A histidine on a helix, flanked by an isoleucine and a leucine on neighbouring turns, was the landmark of this site on the S subunit of a type I restriction enzyme from Mycoplasmatota. The binder was a nanobody, numbered here sequentially rather than by an antibody scheme. All structures and outcomes were computed, with predicted complexes scored at their interface, and nothing was measured.

Target sequence: MKKVKLKDVLTEIIDFSSKAKYSGRSNITSERYIPTLSALSVHNNFIDYSKCYYVTLNEYKEMTSNRIPKIGDILLTKEAPVGRVAMLDKDNIAIGRRLWLLTGKENILDNNYLLYFLQWNKTQKLLKSISGGSTVKSVNINSFKNIEVNIHSYEEQIKIGHILSLIDKKINLNNKINDNLVY

Starting nanobody: QVQLVETGGGLVQAGGSLRLSCAASGSTLSKYVMGWFRQAPGKEREFVATIIWSTGFTYYADSVKGRFTISRDNGKNMVYLQMHSLKPEDTAIYYCAAGHRYFLFRLERYQYWGQGTQVTVSS

That histidine was the target's His162, on a helix running from Tyr154 to Lys169. The nanobody's CDR2 lay along this helix, while CDR3 touched it and also reached a neighbouring patch that included the target's Ile71, Met87, Asp89 and Asp110. Each candidate was made from, and compared with, the best design so far, called the template.

The first candidate changed threonine 55 to valine in CDR2 and scored above the starting design, becoming the template. Threonine had rested against the target's Ile158 and Lys159; valine kept those contacts and added Glu155. The two side chains are similar in shape, so exchanging a hydroxyl for a methyl probably suited a surface formed by isoleucine and the carbon stems of charged residues.

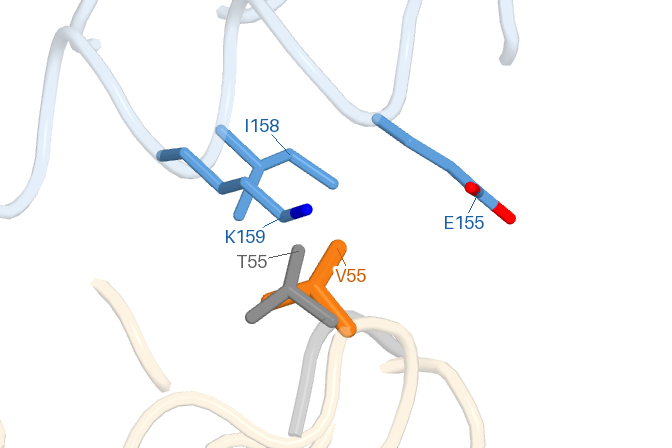
Threonine 55 to valine beside Glu155, Ile158 and Lys159, with the old side chain in gray, the new in orange and target residues in blue. Only one of the repeated predictions is pictured each time, with dashes for its possible hydrogen bonds; some don't hold up in repeat predictions, and the text doesn't count them.

Next door, serine 54 to isoleucine scored above the template and was carried forward. Serine had only grazed the target's Ile158, whereas isoleucine settled against both Ile158 and Tyr154, plausibly covering more nonpolar surface. The binder's Phe57 also gained contact with Lys159, and its Tyr59 met and hydrogen-bonded to His162, so the benefit may have extended along the loop.

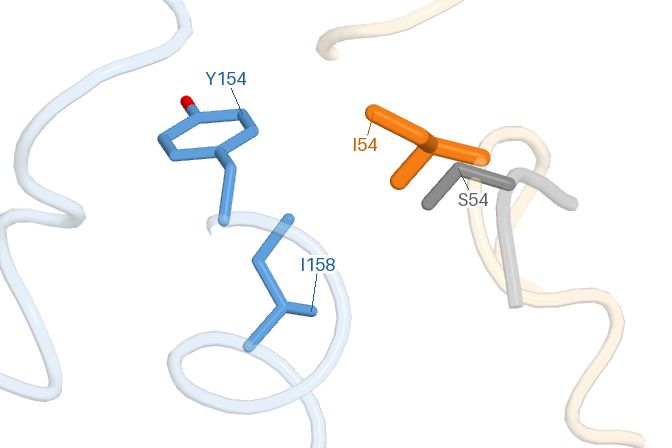
Serine 54 to isoleucine, with the target's Tyr154 and Ile158.

Glutamine 111 to arginine, in CDR3, scored level with the template and was not kept. Glutamine had made no lasting contact, and arginine formed a salt bridge with the target's Asp91. Exposed charge pairs often yield little because water already solvates both partners well.

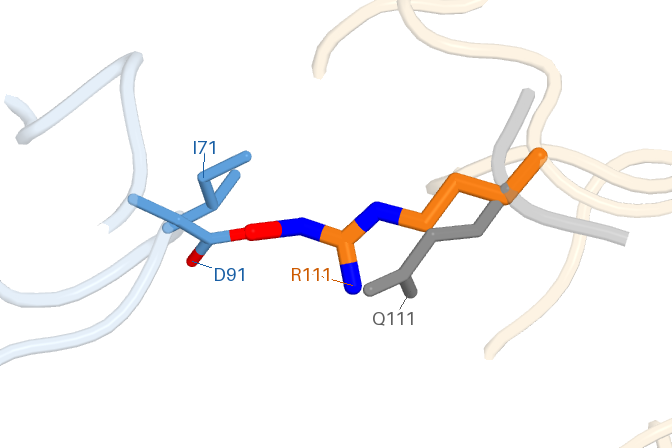
Glutamine 111 to arginine, with the target's Ile71 and Asp91.

One candidate combined phenylalanine 57 to leucine, histidine 100 to tyrosine, leucine 104 to isoleucine and arginine 109 to proline. It scored below the template and was dropped. Position 57 lost the target's His162, although position 104 still touched it. Position 100 stayed against the target's Ile71 but lost its hydrogen bond to that backbone, and proline gave up arginine's contacts with Ile71 and the Asp89 backbone. The binder's Tyr102 also lost its bond to the Asn111 backbone. Weaker hydrogen bonding was a plausible cause, but no single mutation could be blamed.

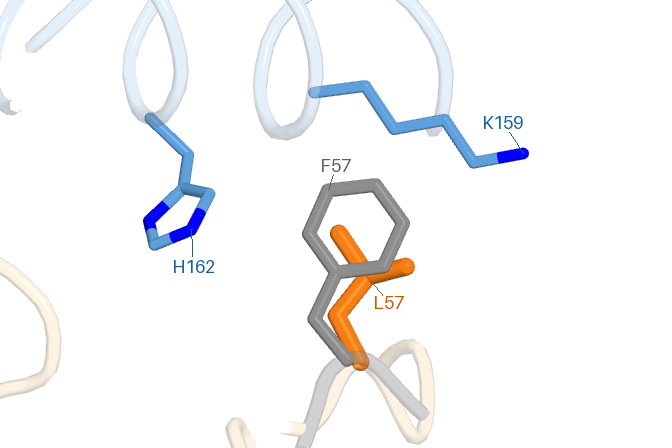
Phenylalanine 57 to leucine, with the target's Lys159 and His162.

With arginine 101 to methionine, in CDR3, the design scored above the template and replaced it. Arginine had formed a salt bridge with the target's Asp110 and a hydrogen bond with Tyr154; methionine retained only the contact with Ile158. The contacts alone did not explain the gain, though arginine's polar bonds may not have repaid the cost of drawing its charge out of water.

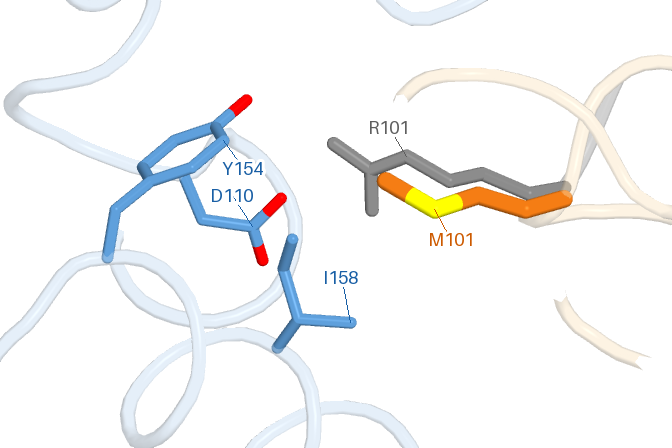
Arginine 101 to methionine among the target's Asp110, Tyr154 and Ile158.

Phenylalanine 105 to arginine, also in CDR3, scored far below the template and was discarded. The ring had lain on the target's Leu166, while arginine found no stable partner, and the binder's Leu104 lost His162 as well. A positive charge was probably a poor cover for leucine, particularly with the target's Lys169 nearby.

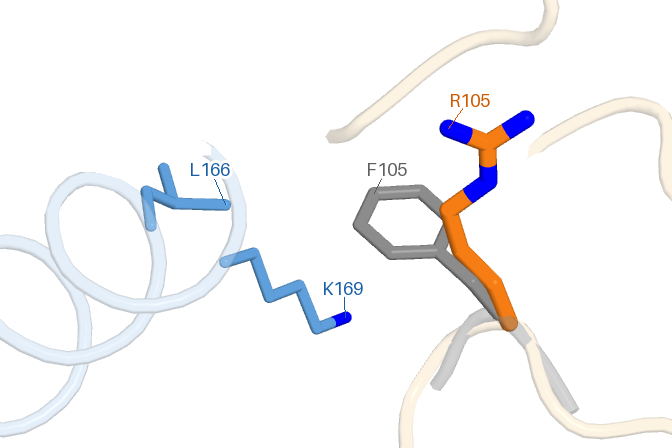
Phenylalanine 105 to arginine near the target's Leu166 and Lys169.

Glutamine 111 to arginine was tried on the newer template and scored about the same as it, so glutamine stayed. This time neither side chain held a contact with the target, suggesting that the earlier salt bridge was easily lost.

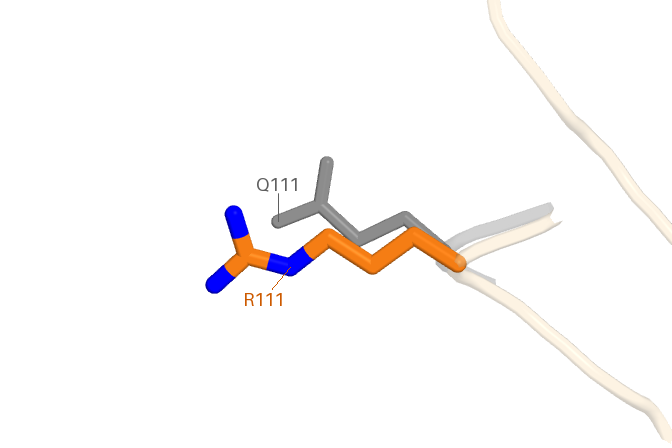
Glutamine 111 to arginine, with no target residue close enough to be drawn.

Changing tyrosine 102 to leucine, in CDR3, gave a candidate that scored far below the template and was rejected. Tyrosine had nestled among the target's Gly72, Met87, Asp110, Asn111 and Asn112, hydrogen-bonding to Asp110 and the Asn111 backbone. With leucine, the nanobody could not be placed reliably on the target. This niche apparently needed the broad ring, its hydroxyl, or both.

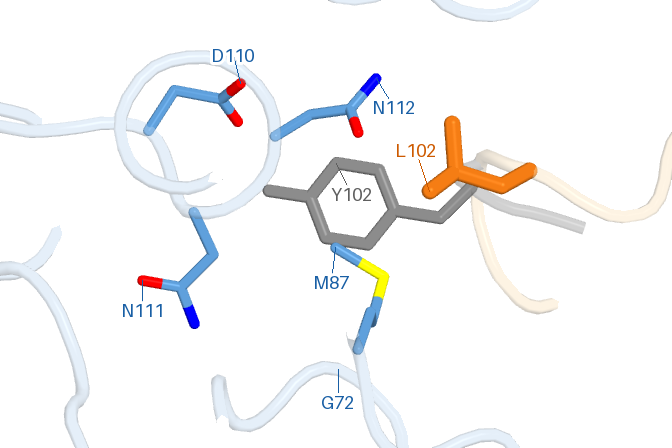
Tyrosine 102 to leucine, laid onto the earlier design's pose, with the target's Gly72, Met87, Asp110, Asn111 and Asn112.

Valine 55 to tryptophan scored far below the template and was set aside. Valine had fitted against the target's Ile158 and Lys159, but the tryptophan variant yielded no trustworthy complex. The large indole probably lacked room so close to the helix.

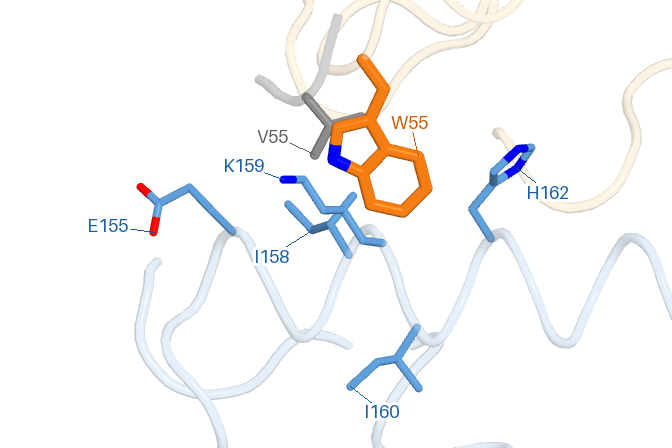
Valine 55 to tryptophan, with the target's Glu155, Ile158, Lys159 and His162.

Isoleucine 54 to glycine, valine 55 to tyrosine, phenylalanine 103 to histidine and arginine 109 to phenylalanine together scored far below the template and were not adopted. The binding arrangement became uncertain. In the template, the CDR2 pair had covered the target's Tyr154, Ile158 and Lys159, the binder's Phe103 had rested on Ile71, Met87 and Asp89, and its Arg109 had reached Ile71 and the Asp89 backbone. Another large ring at 55 was suspect, but the effects could not be separated.

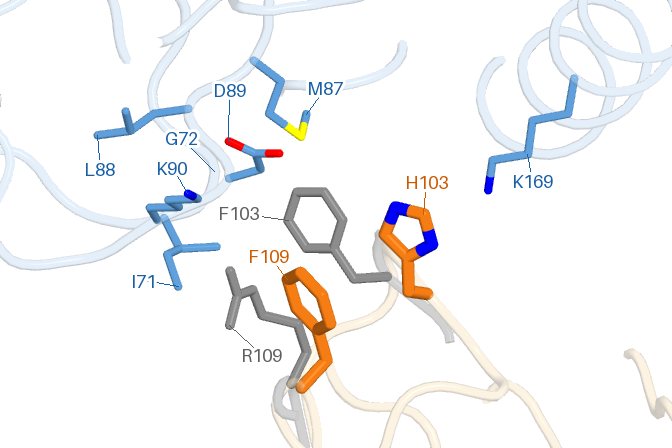
Phenylalanine 103 to histidine and arginine 109 to phenylalanine, laid onto the earlier design's pose, near the target's Ile71, Met87 and Asp89.

On its own, phenylalanine 57 to leucine scored on a par with the template, which stayed in place. Leucine touched the target's Lys159 and His162 just as phenylalanine had, although the binder's Tyr59 lost its contacts with His162 and Leu166. An aromatic ring at 57 seemed dispensable.

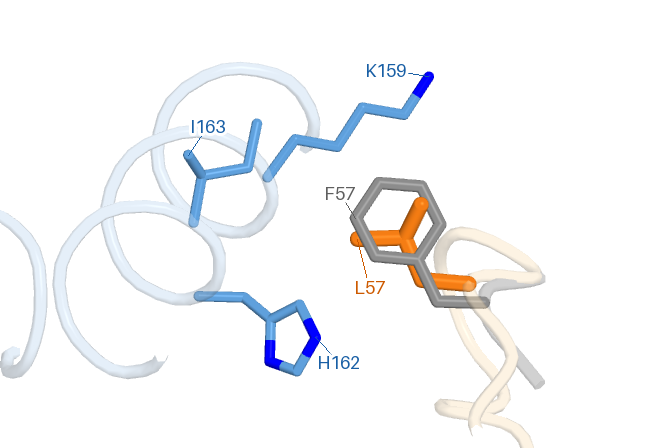
Phenylalanine 57 to leucine beside the target's Lys159, His162 and Ile163.

Phenylalanine 57 to leucine was then joined by glutamate 108 to aspartate, arginine 109 to leucine and glutamine 111 to arginine. This candidate scored above the template, and all four mutations were carried forward. The binder's Leu57 kept Lys159 but lost His162, and position 108 had no regular target contact before or after. Its Leu109 merely brushed Ile71 and Asp89, giving up arginine's backbone hydrogen bond, while its Arg111 paired with Asp91. Elsewhere, the binder's Lys31 gained a salt bridge with Glu106, and its His100 a hydrogen bond to the Ile71 backbone. The mutations at 57 and 111 had been neutral alone, so the gain may have come from the other two or from the combination.

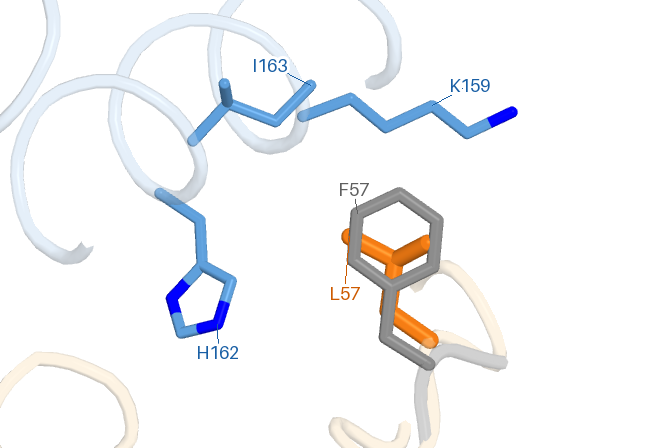
Phenylalanine 57 to leucine in the combined candidate, with the target's Lys159, His162 and Ile163.

Methionine 34 to isoleucine, in CDR1, scored even with the template and was left out. Neither residue engaged the target, as expected for a position that usually faces the nanobody's core.

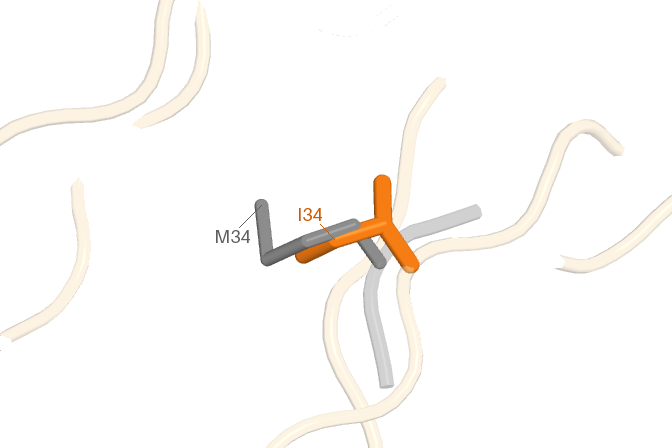
Methionine 34 to isoleucine, with no target residue near enough to be shown.

Reverting isoleucine 54 to serine scored much like the template, so isoleucine remained. Its contacts with the target's Tyr154 and Ile158 gave way to a light touch on Glu155 and Ile158. The contacts did not explain why this cost so little; isoleucine's earlier advantage may have depended on surrounding residues that had since changed.

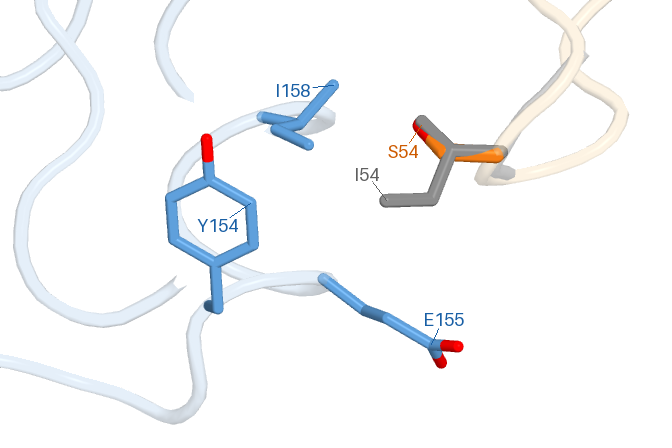
Isoleucine 54 to serine, with the target's Tyr154, Glu155 and Ile158.

A candidate carrying leucine 57 to isoleucine, methionine 101 to histidine, leucine 104 to isoleucine and phenylalanine 105 to glutamate scored far below the template and was abandoned. The isoleucines preserved contact with the target's Lys159 and His162, respectively. Histidine hydrogen-bonded to Asp110 and leaned on Ile158, both of which methionine had only skimmed. Glutamate, however, lost Leu166, while the binder's Lys31 let go of Glu106 and its His100 left Ile71. The charge at 105 was a likely contributor, given the arginine result, but was not isolated here.

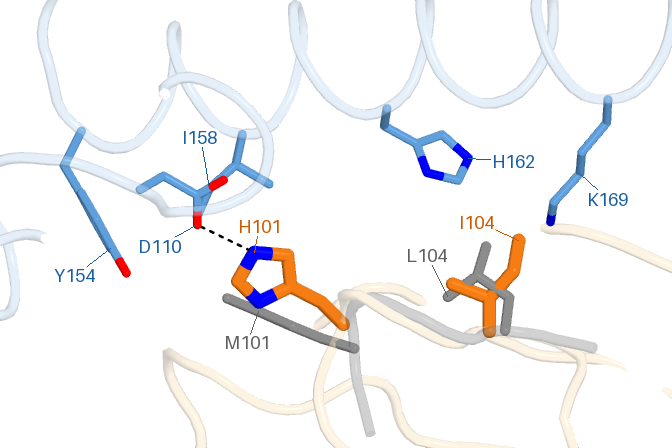
Methionine 101 to histidine and leucine 104 to isoleucine, with the target's Asp110, Tyr154, Ile158 and His162.

Valine 55 to aspartate scored far below the template and went no further. Of valine's partners on the target, Glu155, Ile158 and Lys159, aspartate kept only the lysine. The binder's Ile54 also lost Tyr154, its Leu57 lost Lys159, and its His100 lost the bond to the Ile71 backbone. A carboxylate was probably unwelcome beside nonpolar Ile158 and negative Glu155, so modest size alone was not enough.

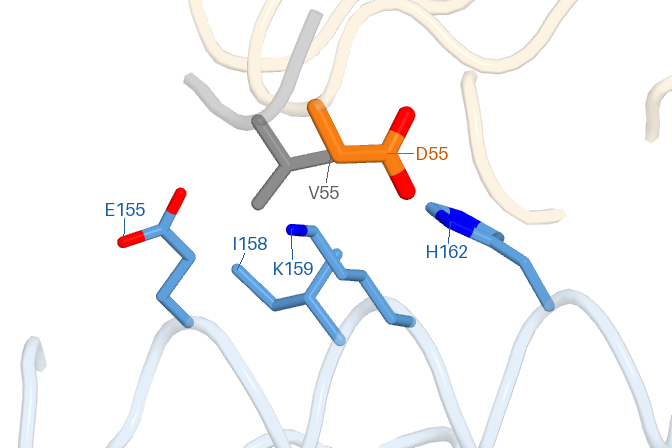
Valine 55 to aspartate, with the target's Glu155, Ile158, Lys159 and His162.

Isoleucine 52 to leucine, valine 55 to asparagine, tyrosine 59 to glutamate and tyrosine 102 to valine jointly scored far below the template and were discarded. No dependable pose emerged. The original side chains had covered, in order, the target's His162, the surface around Ile158, Leu166 and the niche by Asp110. Losing the binder's Tyr102 might have sufficed, judging from the leucine variant, though the other mutations may have contributed.

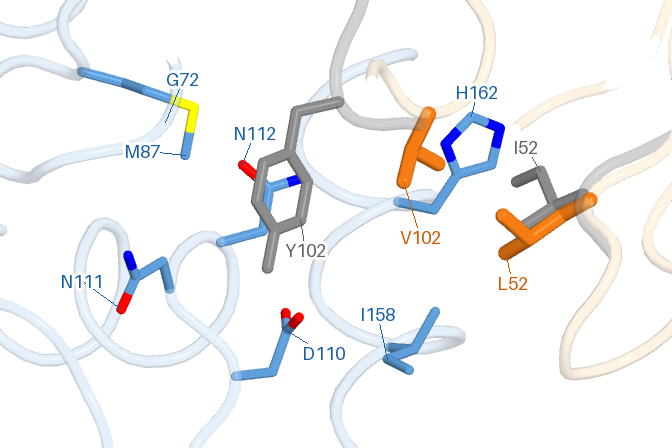
Tyrosine 102 to valine and isoleucine 52 to leucine, laid onto the earlier design's pose, with the target's Met87, Asp110, Asn111 and His162.

Tyrosine 59 to arginine, in CDR2, scored alongside the template and was not retained. Arginine lay against the target's Leu166 as tyrosine had, presumably using its carbon stem, although the binder's His100 lost its bond to the Ile71 backbone. Unlike position 105, this approach to Leu166 tolerated a positive charge.

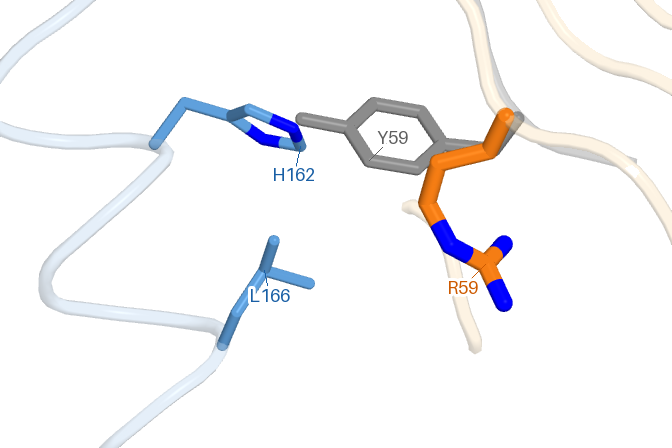
Tyrosine 59 to arginine, with the target's His162 and Leu166.

The best design overall was the template carrying Ile54, Val55, Leu57, Met101, Asp108, Leu109 and Arg111. It scored far above the starting nanobody, with a confidently predicted interface.

Final nanobody: QVQLVETGGGLVQAGGSLRLSCAASGSTLSKYVMGWFRQAPGKEREFVATIIWIVGLTYYADSVKGRFTISRDNGKNMVYLQMHSLKPEDTAIYYCAAGHMYFLFRLDLYRYWGQGTQVTVSS

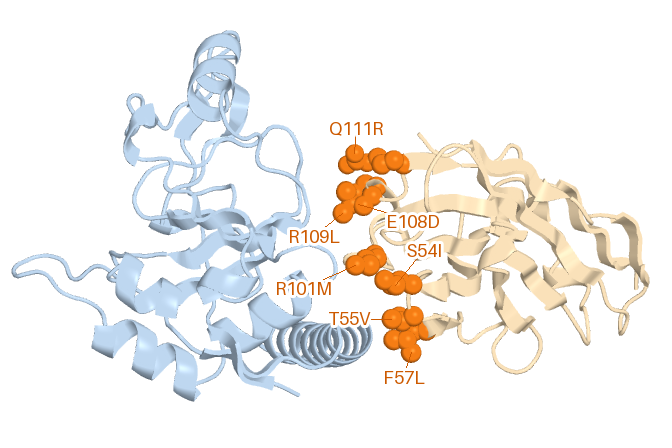
The whole final complex, with the target in pale blue, the binder in pale orange and side chains that differ from the start as orange spheres.

Against this target, the predictions favored nonpolar cover along the helix and a tyrosine anchored beside it. The clearest preferences in the binder were Tyr102, hydrogen-bonded to the target's Asp110 and Asn111 backbone; Phe105 on Leu166; and small, nonpolar Val55 against Ile158 and Lys159. The binder's Ile52 and Leu104 on His162, Phe103 on Ile71 and Met87, and Arg106 paired with Asp89 persisted from the start, though none was tested alone.

Binder positions 54, 57 and 59 were more forgiving, and methionine was preferred to arginine at 101. Salt bridges were an unreliable guide to predicted binding, since adding one at 111 alone changed little and the design improved without the one at 101. The predictions argued most strongly against bulky rings or a negative charge at 55, aliphatic replacements for the tyrosine at 102, and charged side chains at 105.